Side-chain replacements in a minibinder against a Blochmannia alpha/beta-hydrolase domain

A tryptophan flanked by an aspartate marks the binding site on the target, a putative Blochmannia enzyme with an alpha/beta-hydrolase domain. The site is largely helical, and the binder is a 63-residue miniprotein with two helices joined by a loop. All structures and binding effects described here are computed, and none has been measured.

Target sequence: MQLNYRLRIPKTVYRRTPVIILHGLFGDLSNLGIVVKSIARYCYVVQVDLRNHGRSPHEQSMNYLVMAQDILDLLDHLLINKCIVIGHSMGGKVAMTLCMLAPQRISKIVVIDIAPIKYNLHNHDNIFHAIERVNISGVKNRNEAAHLMRQCCIDQTLILFLLKSFHQGSWVFNFSSIRNNYIHISDWNTYQTWWGPALFIRGALSSYFDDRYLHDVYHQFPQAHICMIPNAGHWVHWDNAIYVLSRINEFIIH

Starting binder: MGEESKKLLEKEAENLIRKSANAIKAYENFKDKSGFDTPELLIMVLEMHFEEFQEQYEMLEKG

Modelled complex:
């Protein structure tokens, strides 16, 4: 499958390993824009729309093996032999899957606020309900959609994030395929240990990554460094971007 | 602008203030330790938060 992507070329003359940027569930290639803007000062950057998101193709099959293969196909298309991968949430699980599927293609990973574990199938029930309610209502205006979603036990930050994909009554992402494959998106399977450098960034206020998962991280990524970002939830790069950018730049550049 | 929209805009202004304060605090914590960046990172982040607030204002004004 050929994914939609955007290239960023640095102004510097030094050759550095290309950086691949992977968004989270319901996102698109623009979601990590502040991370891209920072890194593209020094590195060749590829922003990616994952399958069923943004301008990438819609498919019924969606699991981490096929999503990782989509990235490998993109690397081959771009003639990139080895890269750094930065992924948020679902994109972080794609990055971790790449380390296991094609370890020789990956020099480093940055995983933003997700752990290599199986999550609860019901974690996104409120989000699915909110999107379904908007769909049933037939509203086309974002403000009206936001009003309906506020009634669905999801916070304003998440509503605003989702509505970036809502245009004239339609969602850019493939909601039905994502919902039908959520069992795979919440899942995780470990096949081997990856010994390369890994940076795990967690929000101090996030429920997605806590101390219970440290054993799973170190078992699968023995070279992992785990960084907690103060005053930040799941959207770490948005809630406390300076802290995130400083840690990523330090890890990527040197 | 309606009462609901005005209340939401006030909440978004508070979010802008909170996020900007977080950015400034993080910048102060790292500026002398990293030696890596000057204030460009802070400027980029503050611009991002302000642009997001502007988008919300425009949406609520039109709605």
């Amino acid at each position: 499958m050929q994914l939609n992507y955007r290239l960023r070329i640095p102004k510097t003359v030094y050759r550095r390993t290309p950086v691949i940027i992977l968004h989270g569930l319901f996102g698109d290639l623009s979601n990590l824009g502040i991370v891209v803007k920072s890194i593209a000062r020094y590195c060749y950057v590829v922003q990616v729309d994952l399958r069923n998101h943004g301008r990438s193709p819609h498919e019924q099959s969606m699991n981490y093996l096929v999503m990782a293969q989509d990235i490998l196909d993109l690397l081959d298309h771009l003639l990139i032999n080895k890269c750094i991968v930065i992924g948020h949430s679902m994109g972080g699980k794609v990055a971790m899957t790449l380390c296991m599927l094609a370890p020789q293609r990956i020099s480093k990973i940055v995983v933003i606020d997700i752990a290599p574990i199986k999550y609860n199938l019901h974690n996104h029930d409120n989000i699915f309900h909110a999107i379904e309610r908007v769909n049933i209502s037939g509203v086309k205006n974002r403000n009206e959609a936001a009003h309906l979603m506020r009634q669905c036990c999801i916070d304003q930050t998440l509503i605003l994030f989702l509505l970036k994909s809502f245009h004239q009554g339609s969602w850019v992402f493939n909601f039905s395929s994502i919902r039908n494959n959520y069992i795979h998106i919440s899942d995780w399977n470990t096949y081997q240990t990856w010994w390369g450098p890994a940076l795990f960034i967690r929000g101090a206020l996030s429920s997605y990554f806590d101390d219970r998962y440290l054993h799973d991280v170190y078992h699968q990524f023995p070279q992992a460094h785990i960084c907690m970002i103060p005053n930040a939830g799941h959207w770490v790069h948005w809630d406390n971007a300076i802290y995130v950018l400083s840690r990523i730049n330090e890890f990527i550049i040197h | 602008m309606g009462e609901e929209s005005k209340k939401l805009l006030e909440k978004e202004a508070e979010n802008l203030i909170r996020k900007s304060a977080n950015a400034i605090k993080a910048y102060e914590n790292f500026k002398d330790k990293s030696g890596f960046d000057t204030p460009e990172l802070l400027i980029m982040v503050l611009e991002m938060h302000f642009e997001e607030f502007q988008e919300q204002y425009e949406m609520l004004e039109k709605g």

In the starting model, binder Met48 and Glu52 lie against that tryptophan, Trp238. Binder Ala26, Phe30, Phe36, Leu41 and Val45 cover a largely hydrophobic target surface that includes Ile242, Tyr243, Leu245 and Ile253, while binder Glu4 forms a salt bridge with target Arg150. Each mutant is made from, and compared with, the best design so far.

The first mutant, G63N, is predicted to impair binding and is not kept. The binder's terminal Gly63 only grazes target Asn143. The mutant cannot be placed reliably on the target, so its contacts offer no explanation.

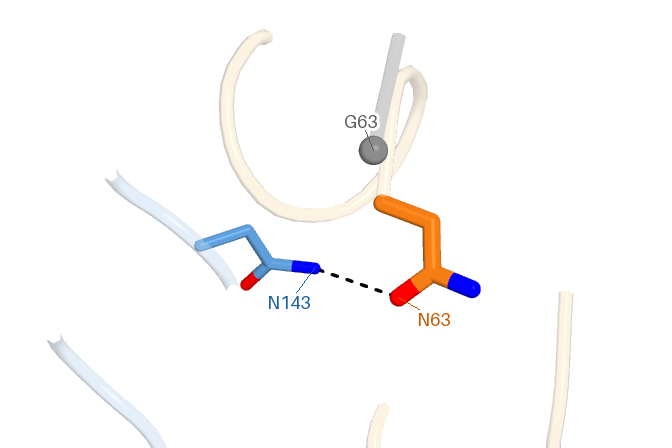
G63N is shown near target Asn143, with the old side chain in gray, the new one in orange and target residues in blue. Only one of the repeated predictions is pictured each time, with dashes for its possible hydrogen bonds; only those that persist from model to model count as bonds in the text.

Together, L8I, A26S and E52D leave predicted binding about the same and are not carried forward. Binder Ile8 rests on target Arg150 as leucine does, and Ser26 keeps alanine's contacts with target Ile242 and Tyr243 while adding a hydrogen bond to Asn240. The shorter Asp52 hardly reaches target Trp238, so gains and losses may cancel.

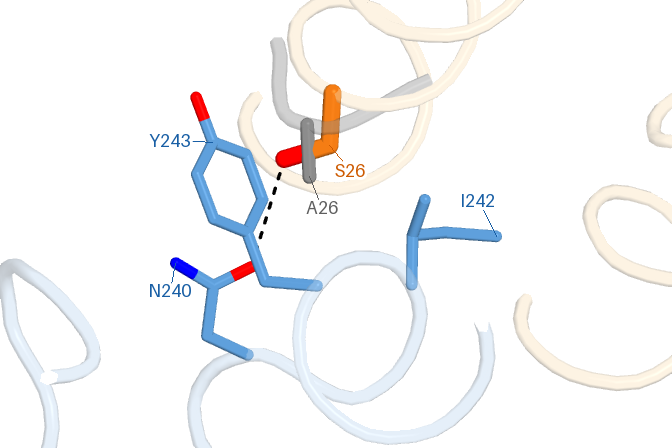
A26S is shown with target Asn240, Ile242 and Tyr243.

The pair L41I and L60K is predicted to impair binding. Beforehand, binder Leu41 sits against target Leu245 and Leu60 brushes target Asn143. The mutant has no dependable bound model, and neither replacement can be singled out.

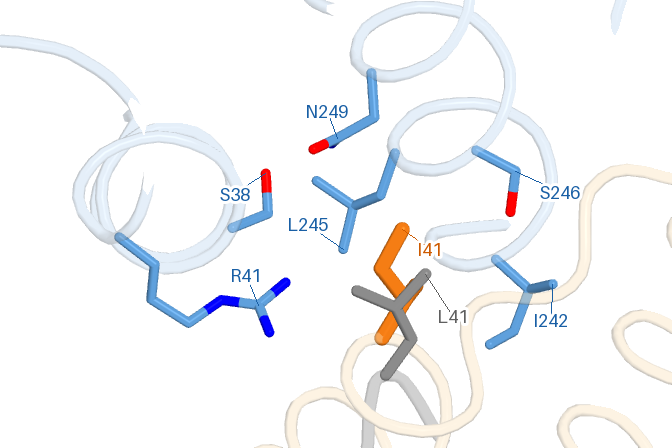
L41I is shown among target residues including Arg41, Ile242 and Leu245.

Combining F36M with E47W is also predicted to impair binding. Binder Phe36 originally covers target Asn249 and Ile253, whereas Glu47 has no lasting partner. Losing the aromatic ring may matter, but the mutant's placement is too uncertain to tell.

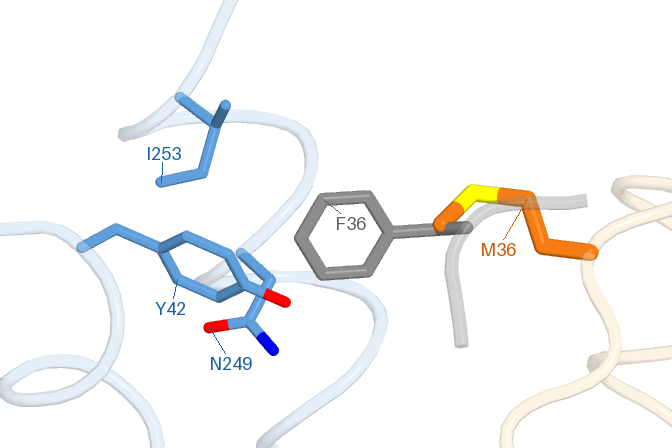
F36M, overlaid on the earlier pose, is shown with target Tyr42, Asn249 and Ile253.

K19R is predicted to improve binding greatly, and this mutant becomes the best design so far. Binder Lys19 only skims target Trp238 and Asp239, but arginine lies against both and forms a salt bridge with Asp239. Its flat guanidinium group probably suits a spot where an aromatic ring adjoins a carboxylate. Farther off, binder Ser5 gains a hydrogen bond to target Asn143.

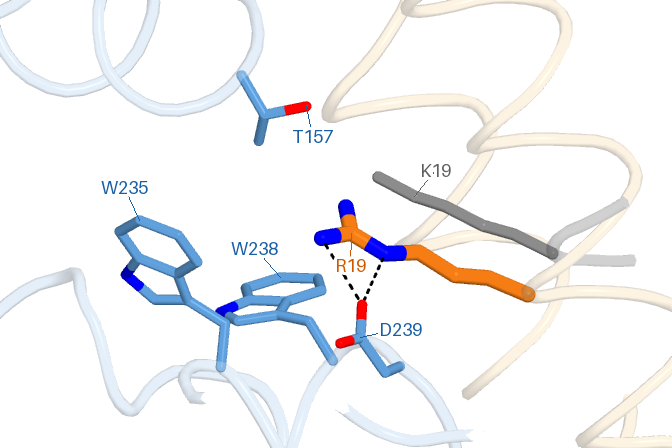
K19R is shown with target Thr157, Trp235, Trp238 and Asp239.

With Arg19 in place, H49Y makes little difference to predicted binding. Tyrosine keeps histidine's contact with target Trp238 and adds hydrogen bonds to the backbone of Trp238 and Ala241. These may merely repay the cost of displacing water, and the binder retains His49.

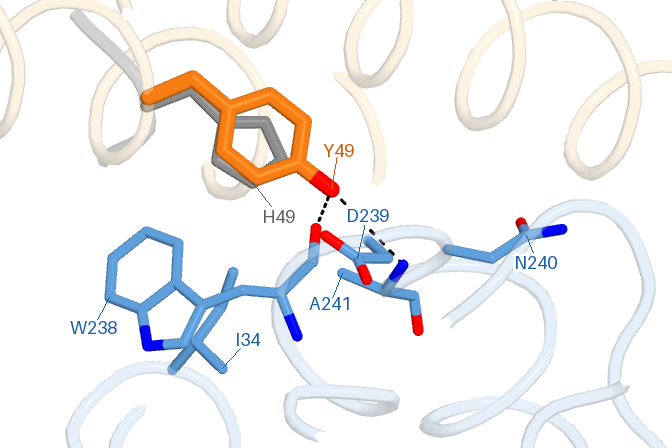
H49Y is shown with target residues including Trp238 and Ala241.

The mutant carrying N22R and M44Q is predicted to impair binding. Binder Asn22 hydrogen-bonds to the target backbone at Asn231 and Asp239 and touches Asn240, while arginine keeps the Asp239 bond but only leans on Asn231. Binder Gln44 retains methionine's contact with target Lys37 and loses Ser38. Either loss could contribute.

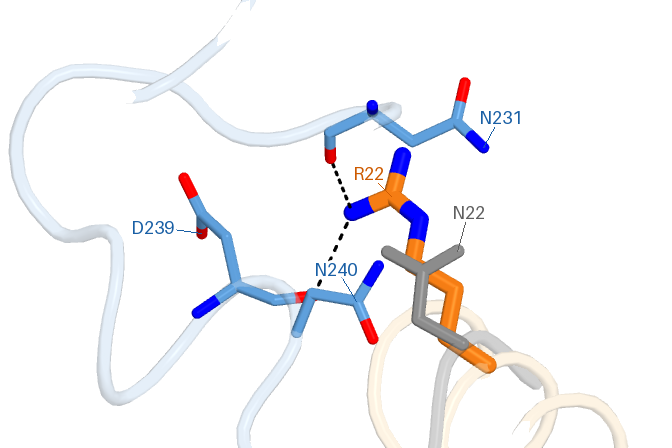
N22R is shown with target Asn231, Asp239 and Asn240.

E12L, R19Q and F36S together are predicted to impair binding severely. Binder Leu12 gives up glutamate's hydrogen bond to target Thr157, Gln19 loses the salt bridge to target Asp239, and Ser36 loses phenylalanine's contacts with target Ser246 and Asn249. The K19R result suggests that removing arginine is costly, although the effects are not separated here.

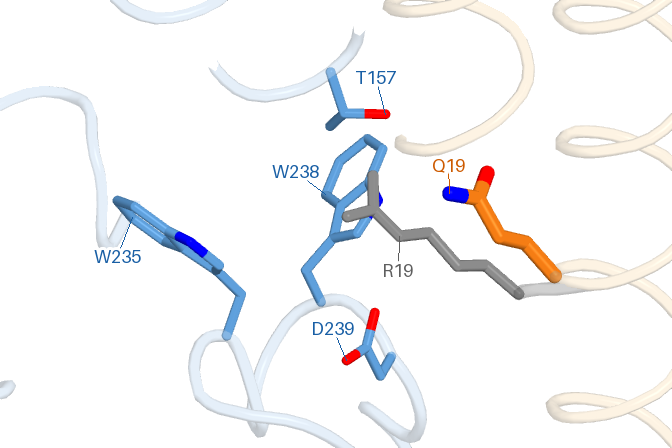
R19Q is shown with target Thr157, Trp235, Trp238 and Asp239.

On its own, L60T is predicted to impair binding greatly. In the best design so far, binder Leu60 rests on target Leu160 and its backbone hydrogen-bonds to target Asn143. Threonine keeps only a faint contact with Asn143, and binder Ser5 loses its bond there too. Leucine's longer nonpolar side chain may help seat both ends of the binder.

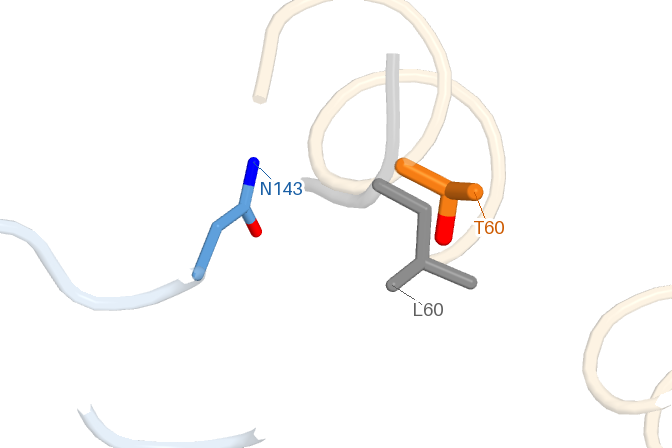
L60T is shown near target Asn143, with the old binder overlaid on the new pose.

The combination of K11Q, N22Y and L42A is predicted to impair binding sharply. Binder Gln11 adds a hydrogen bond to target Gln156, and binder position 42 stays at the fringe of target Ile242. Tyr22 touches target Asn231 but loses asparagine's bonds to the target backbone, a plausible cause that this mutant does not isolate.

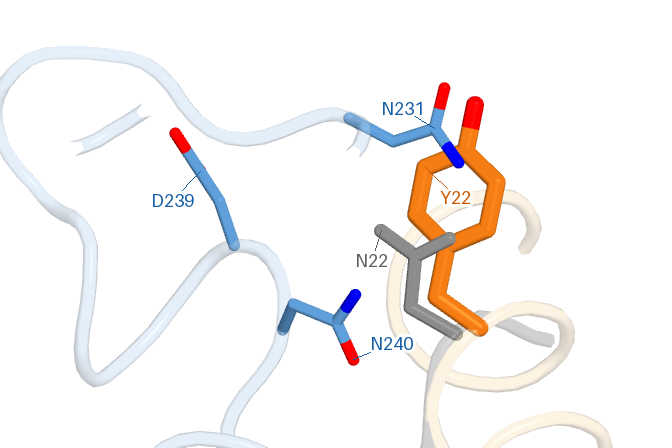
N22Y is shown with target Asn231, Asp239 and Asn240.

F30L with E52K is predicted to improve binding, and both replacements are carried forward. Binder Leu30 keeps target Tyr243 while giving up phenylalanine's contacts with Ser246 and Arg247. Binder position 52 trades a salt bridge with target Lys164 for contact with Trp238, whose ring may suit lysine's long methylene chain. Binder Asn29 also gains a hydrogen bond to target Tyr243. The benefit cannot be assigned to either replacement alone.

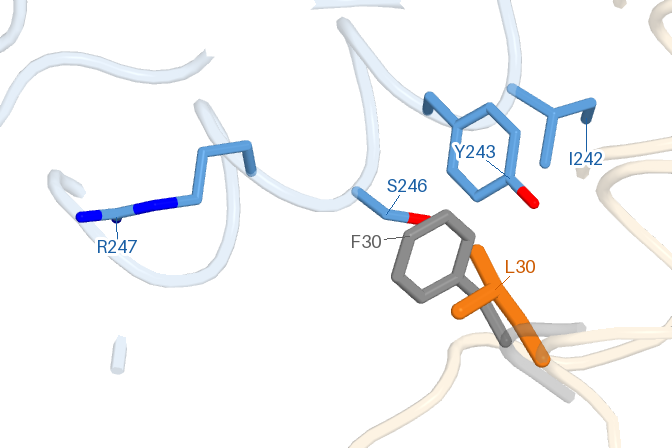
F30L is shown with target Ile242, Tyr243, Ser246 and Arg247.

On this background, N22Q and L41S are predicted to impair binding greatly. Binder Gln22, a methylene longer than asparagine, misses the backbone of target Asn231. Binder Ser41 exchanges leucine's nonpolar contacts with target Ile242 and Leu245 for a hydrogen bond to target Arg41. The whole binder shifts, suggesting that at least one of these positions anchors it.

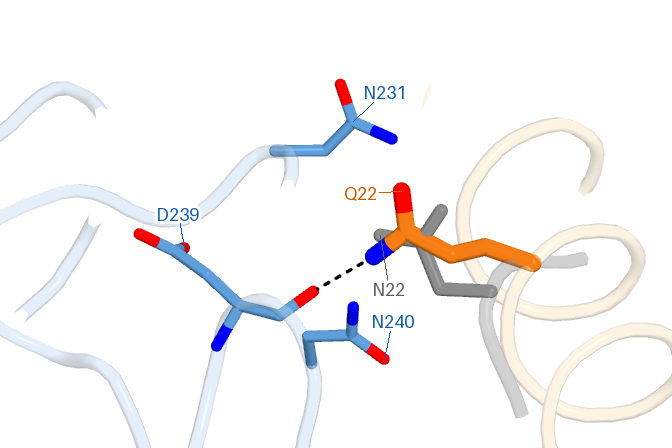
N22Q is shown with target Asn231, Asp239 and Asn240.

K11V leaves predicted binding essentially unchanged, and the mutant is set aside. Valine touches target Gln156 just as lysine does, so this contact appears not to need a positive charge.

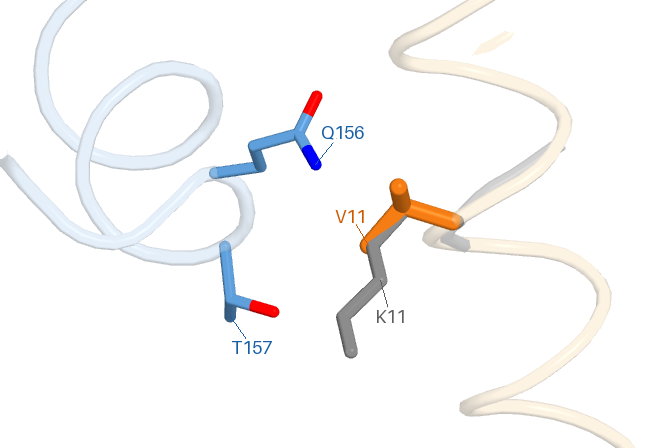
K11V is shown with target Gln156 and Thr157.

A26W is predicted to impair binding severely. Binder Ala26 fits against target Ile242 and Tyr243, whereas tryptophan leaves Ile242 and spreads over Pro230, Asn240 and Tyr243. Binder Asn29 loses its bond to Tyr243. The large ring probably crowds a place where the two proteins approach closely.

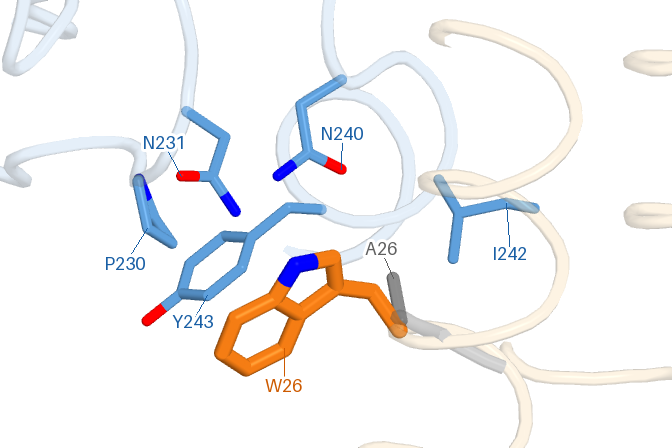
A26W is shown with target residues including Pro230, Asn240, Ile242 and Tyr243.

Pairing A26V with Q56V is likewise predicted to impair binding greatly. Binder Val26 retains target Ile242 and Tyr243, and Val56 meets target Leu160 more fully than glutamine does, so these contacts do not explain the result. Crowding by the branched Val26 is possible, but Q56V may share responsibility.

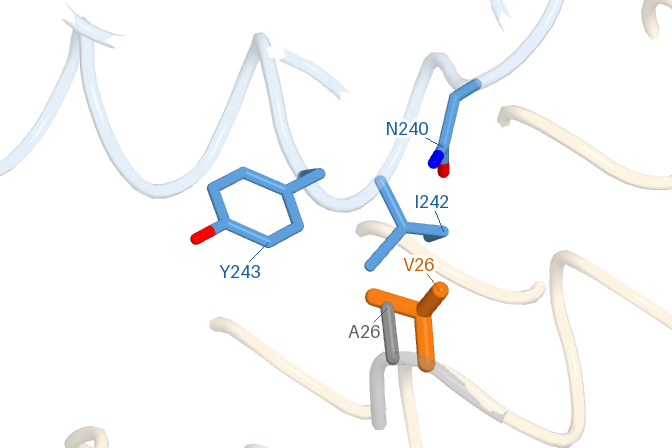
A26V is shown with target Asn240, Ile242 and Tyr243.

The mutant with S5Y, N29V and M48V is predicted to impair binding. Binder Tyr5 loses serine's hydrogen bonding to target Asn143, and Val29 touches target Tyr243 without asparagine's hydrogen bond. Binder Val48 still meets target Ile34, Lys37 and Trp238. The polar losses are a possible cause, though a poorer fit of the shorter Val48 is not excluded.

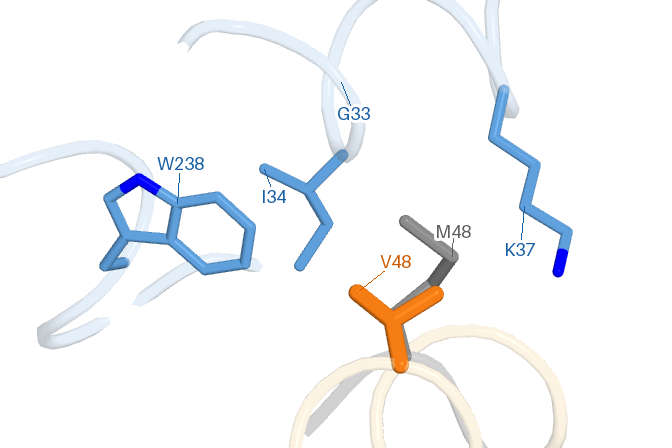
M48V is shown with target Gly33, Ile34, Lys37 and Trp238.

Together, K11V, A26G and D37V are predicted to improve binding, and all three are kept. Binder Val11 stays on target Gln156, while Gly26 has only slight contact with target Ile242 and Tyr243. Binder position 37 swaps a salt bridge with target Arg41 for nonpolar contact with Ile242, and binder Ser34 gains hydrogen bonds to target Ser246 and Glu250. Since K11V alone is neutral, the gain probably comes from one or both of the others, perhaps by letting the loop settle against the target.

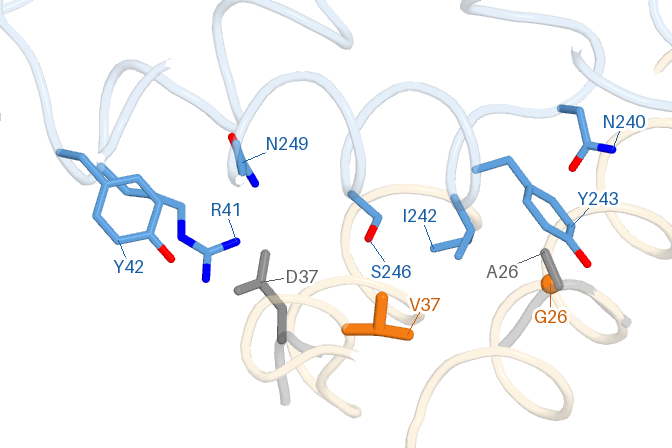
A26G and D37V are shown with target residues including Arg41, Ile242, Tyr243 and Ser246.

G63D has no appreciable effect on predicted binding and is not adopted. Binder Gly63 already hydrogen-bonds to the backbone of target Arg142. Aspartate adds a salt bridge to that arginine and touches target Asn141, but binder Glu4 and Leu8 lose packing against target Arg150, which may offset the gain.

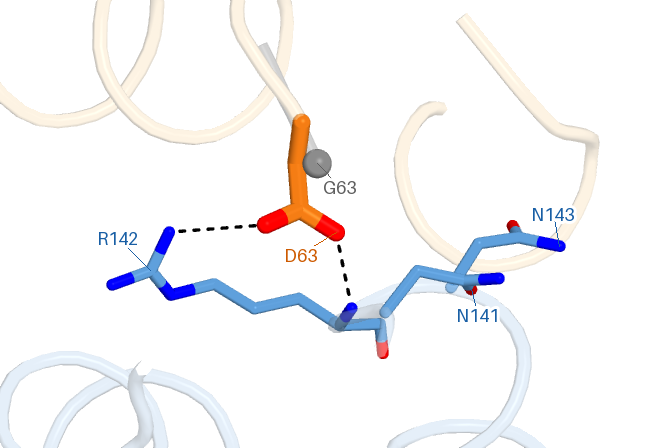
G63D is shown with target Asn141, Arg142 and Asn143.

The best design overall carries K11V, K19R, A26G, F30L, D37V and E52K, a set predicted to improve binding greatly over the start.

Final binder: MGEESKKLLEVEAENLIRRSANAIKGYENLKDKSGFVTPELLIMVLEMHFEKFQEQYEMLEKG

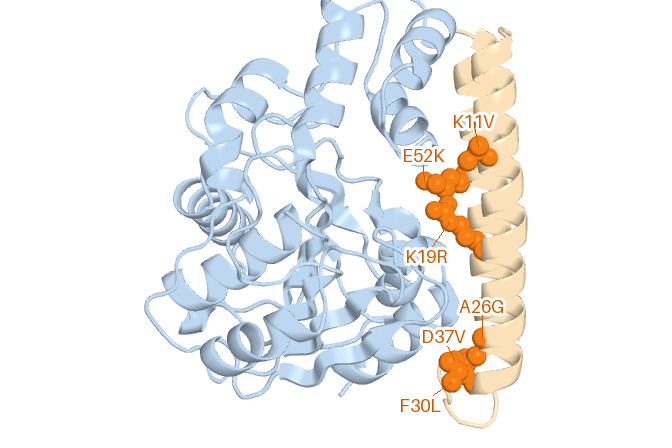
The final complex is shown with the target in pale blue, the binder in pale orange and the side chains that differ from the start as orange spheres.

Against this target, the predictions most clearly favor arginine at binder position 19, against target Trp238 and Asp239, and leucine at position 60, against target Leu160. Mutants with several replacements also point to Asn22 for bonding to the target backbone, and to hydrophobic Phe36 and Leu41 along the target helix bearing Ile242 and Ile253. Binder Leu30 with Lys52, and Gly26 with Val37, are favored as parts of combinations. Binder Met44, Val45 and Met48 complete the modelled nonpolar face, although none is tested alone.

The predictions favor keeping binder position 26 small, and they disfavor longer side chains at 22 and short polar ones at 36, 41 or 60. Extra polar contacts at positions 49 and 63 bring no predicted gain, so a side chain's fit appears to matter more than simply adding bonds.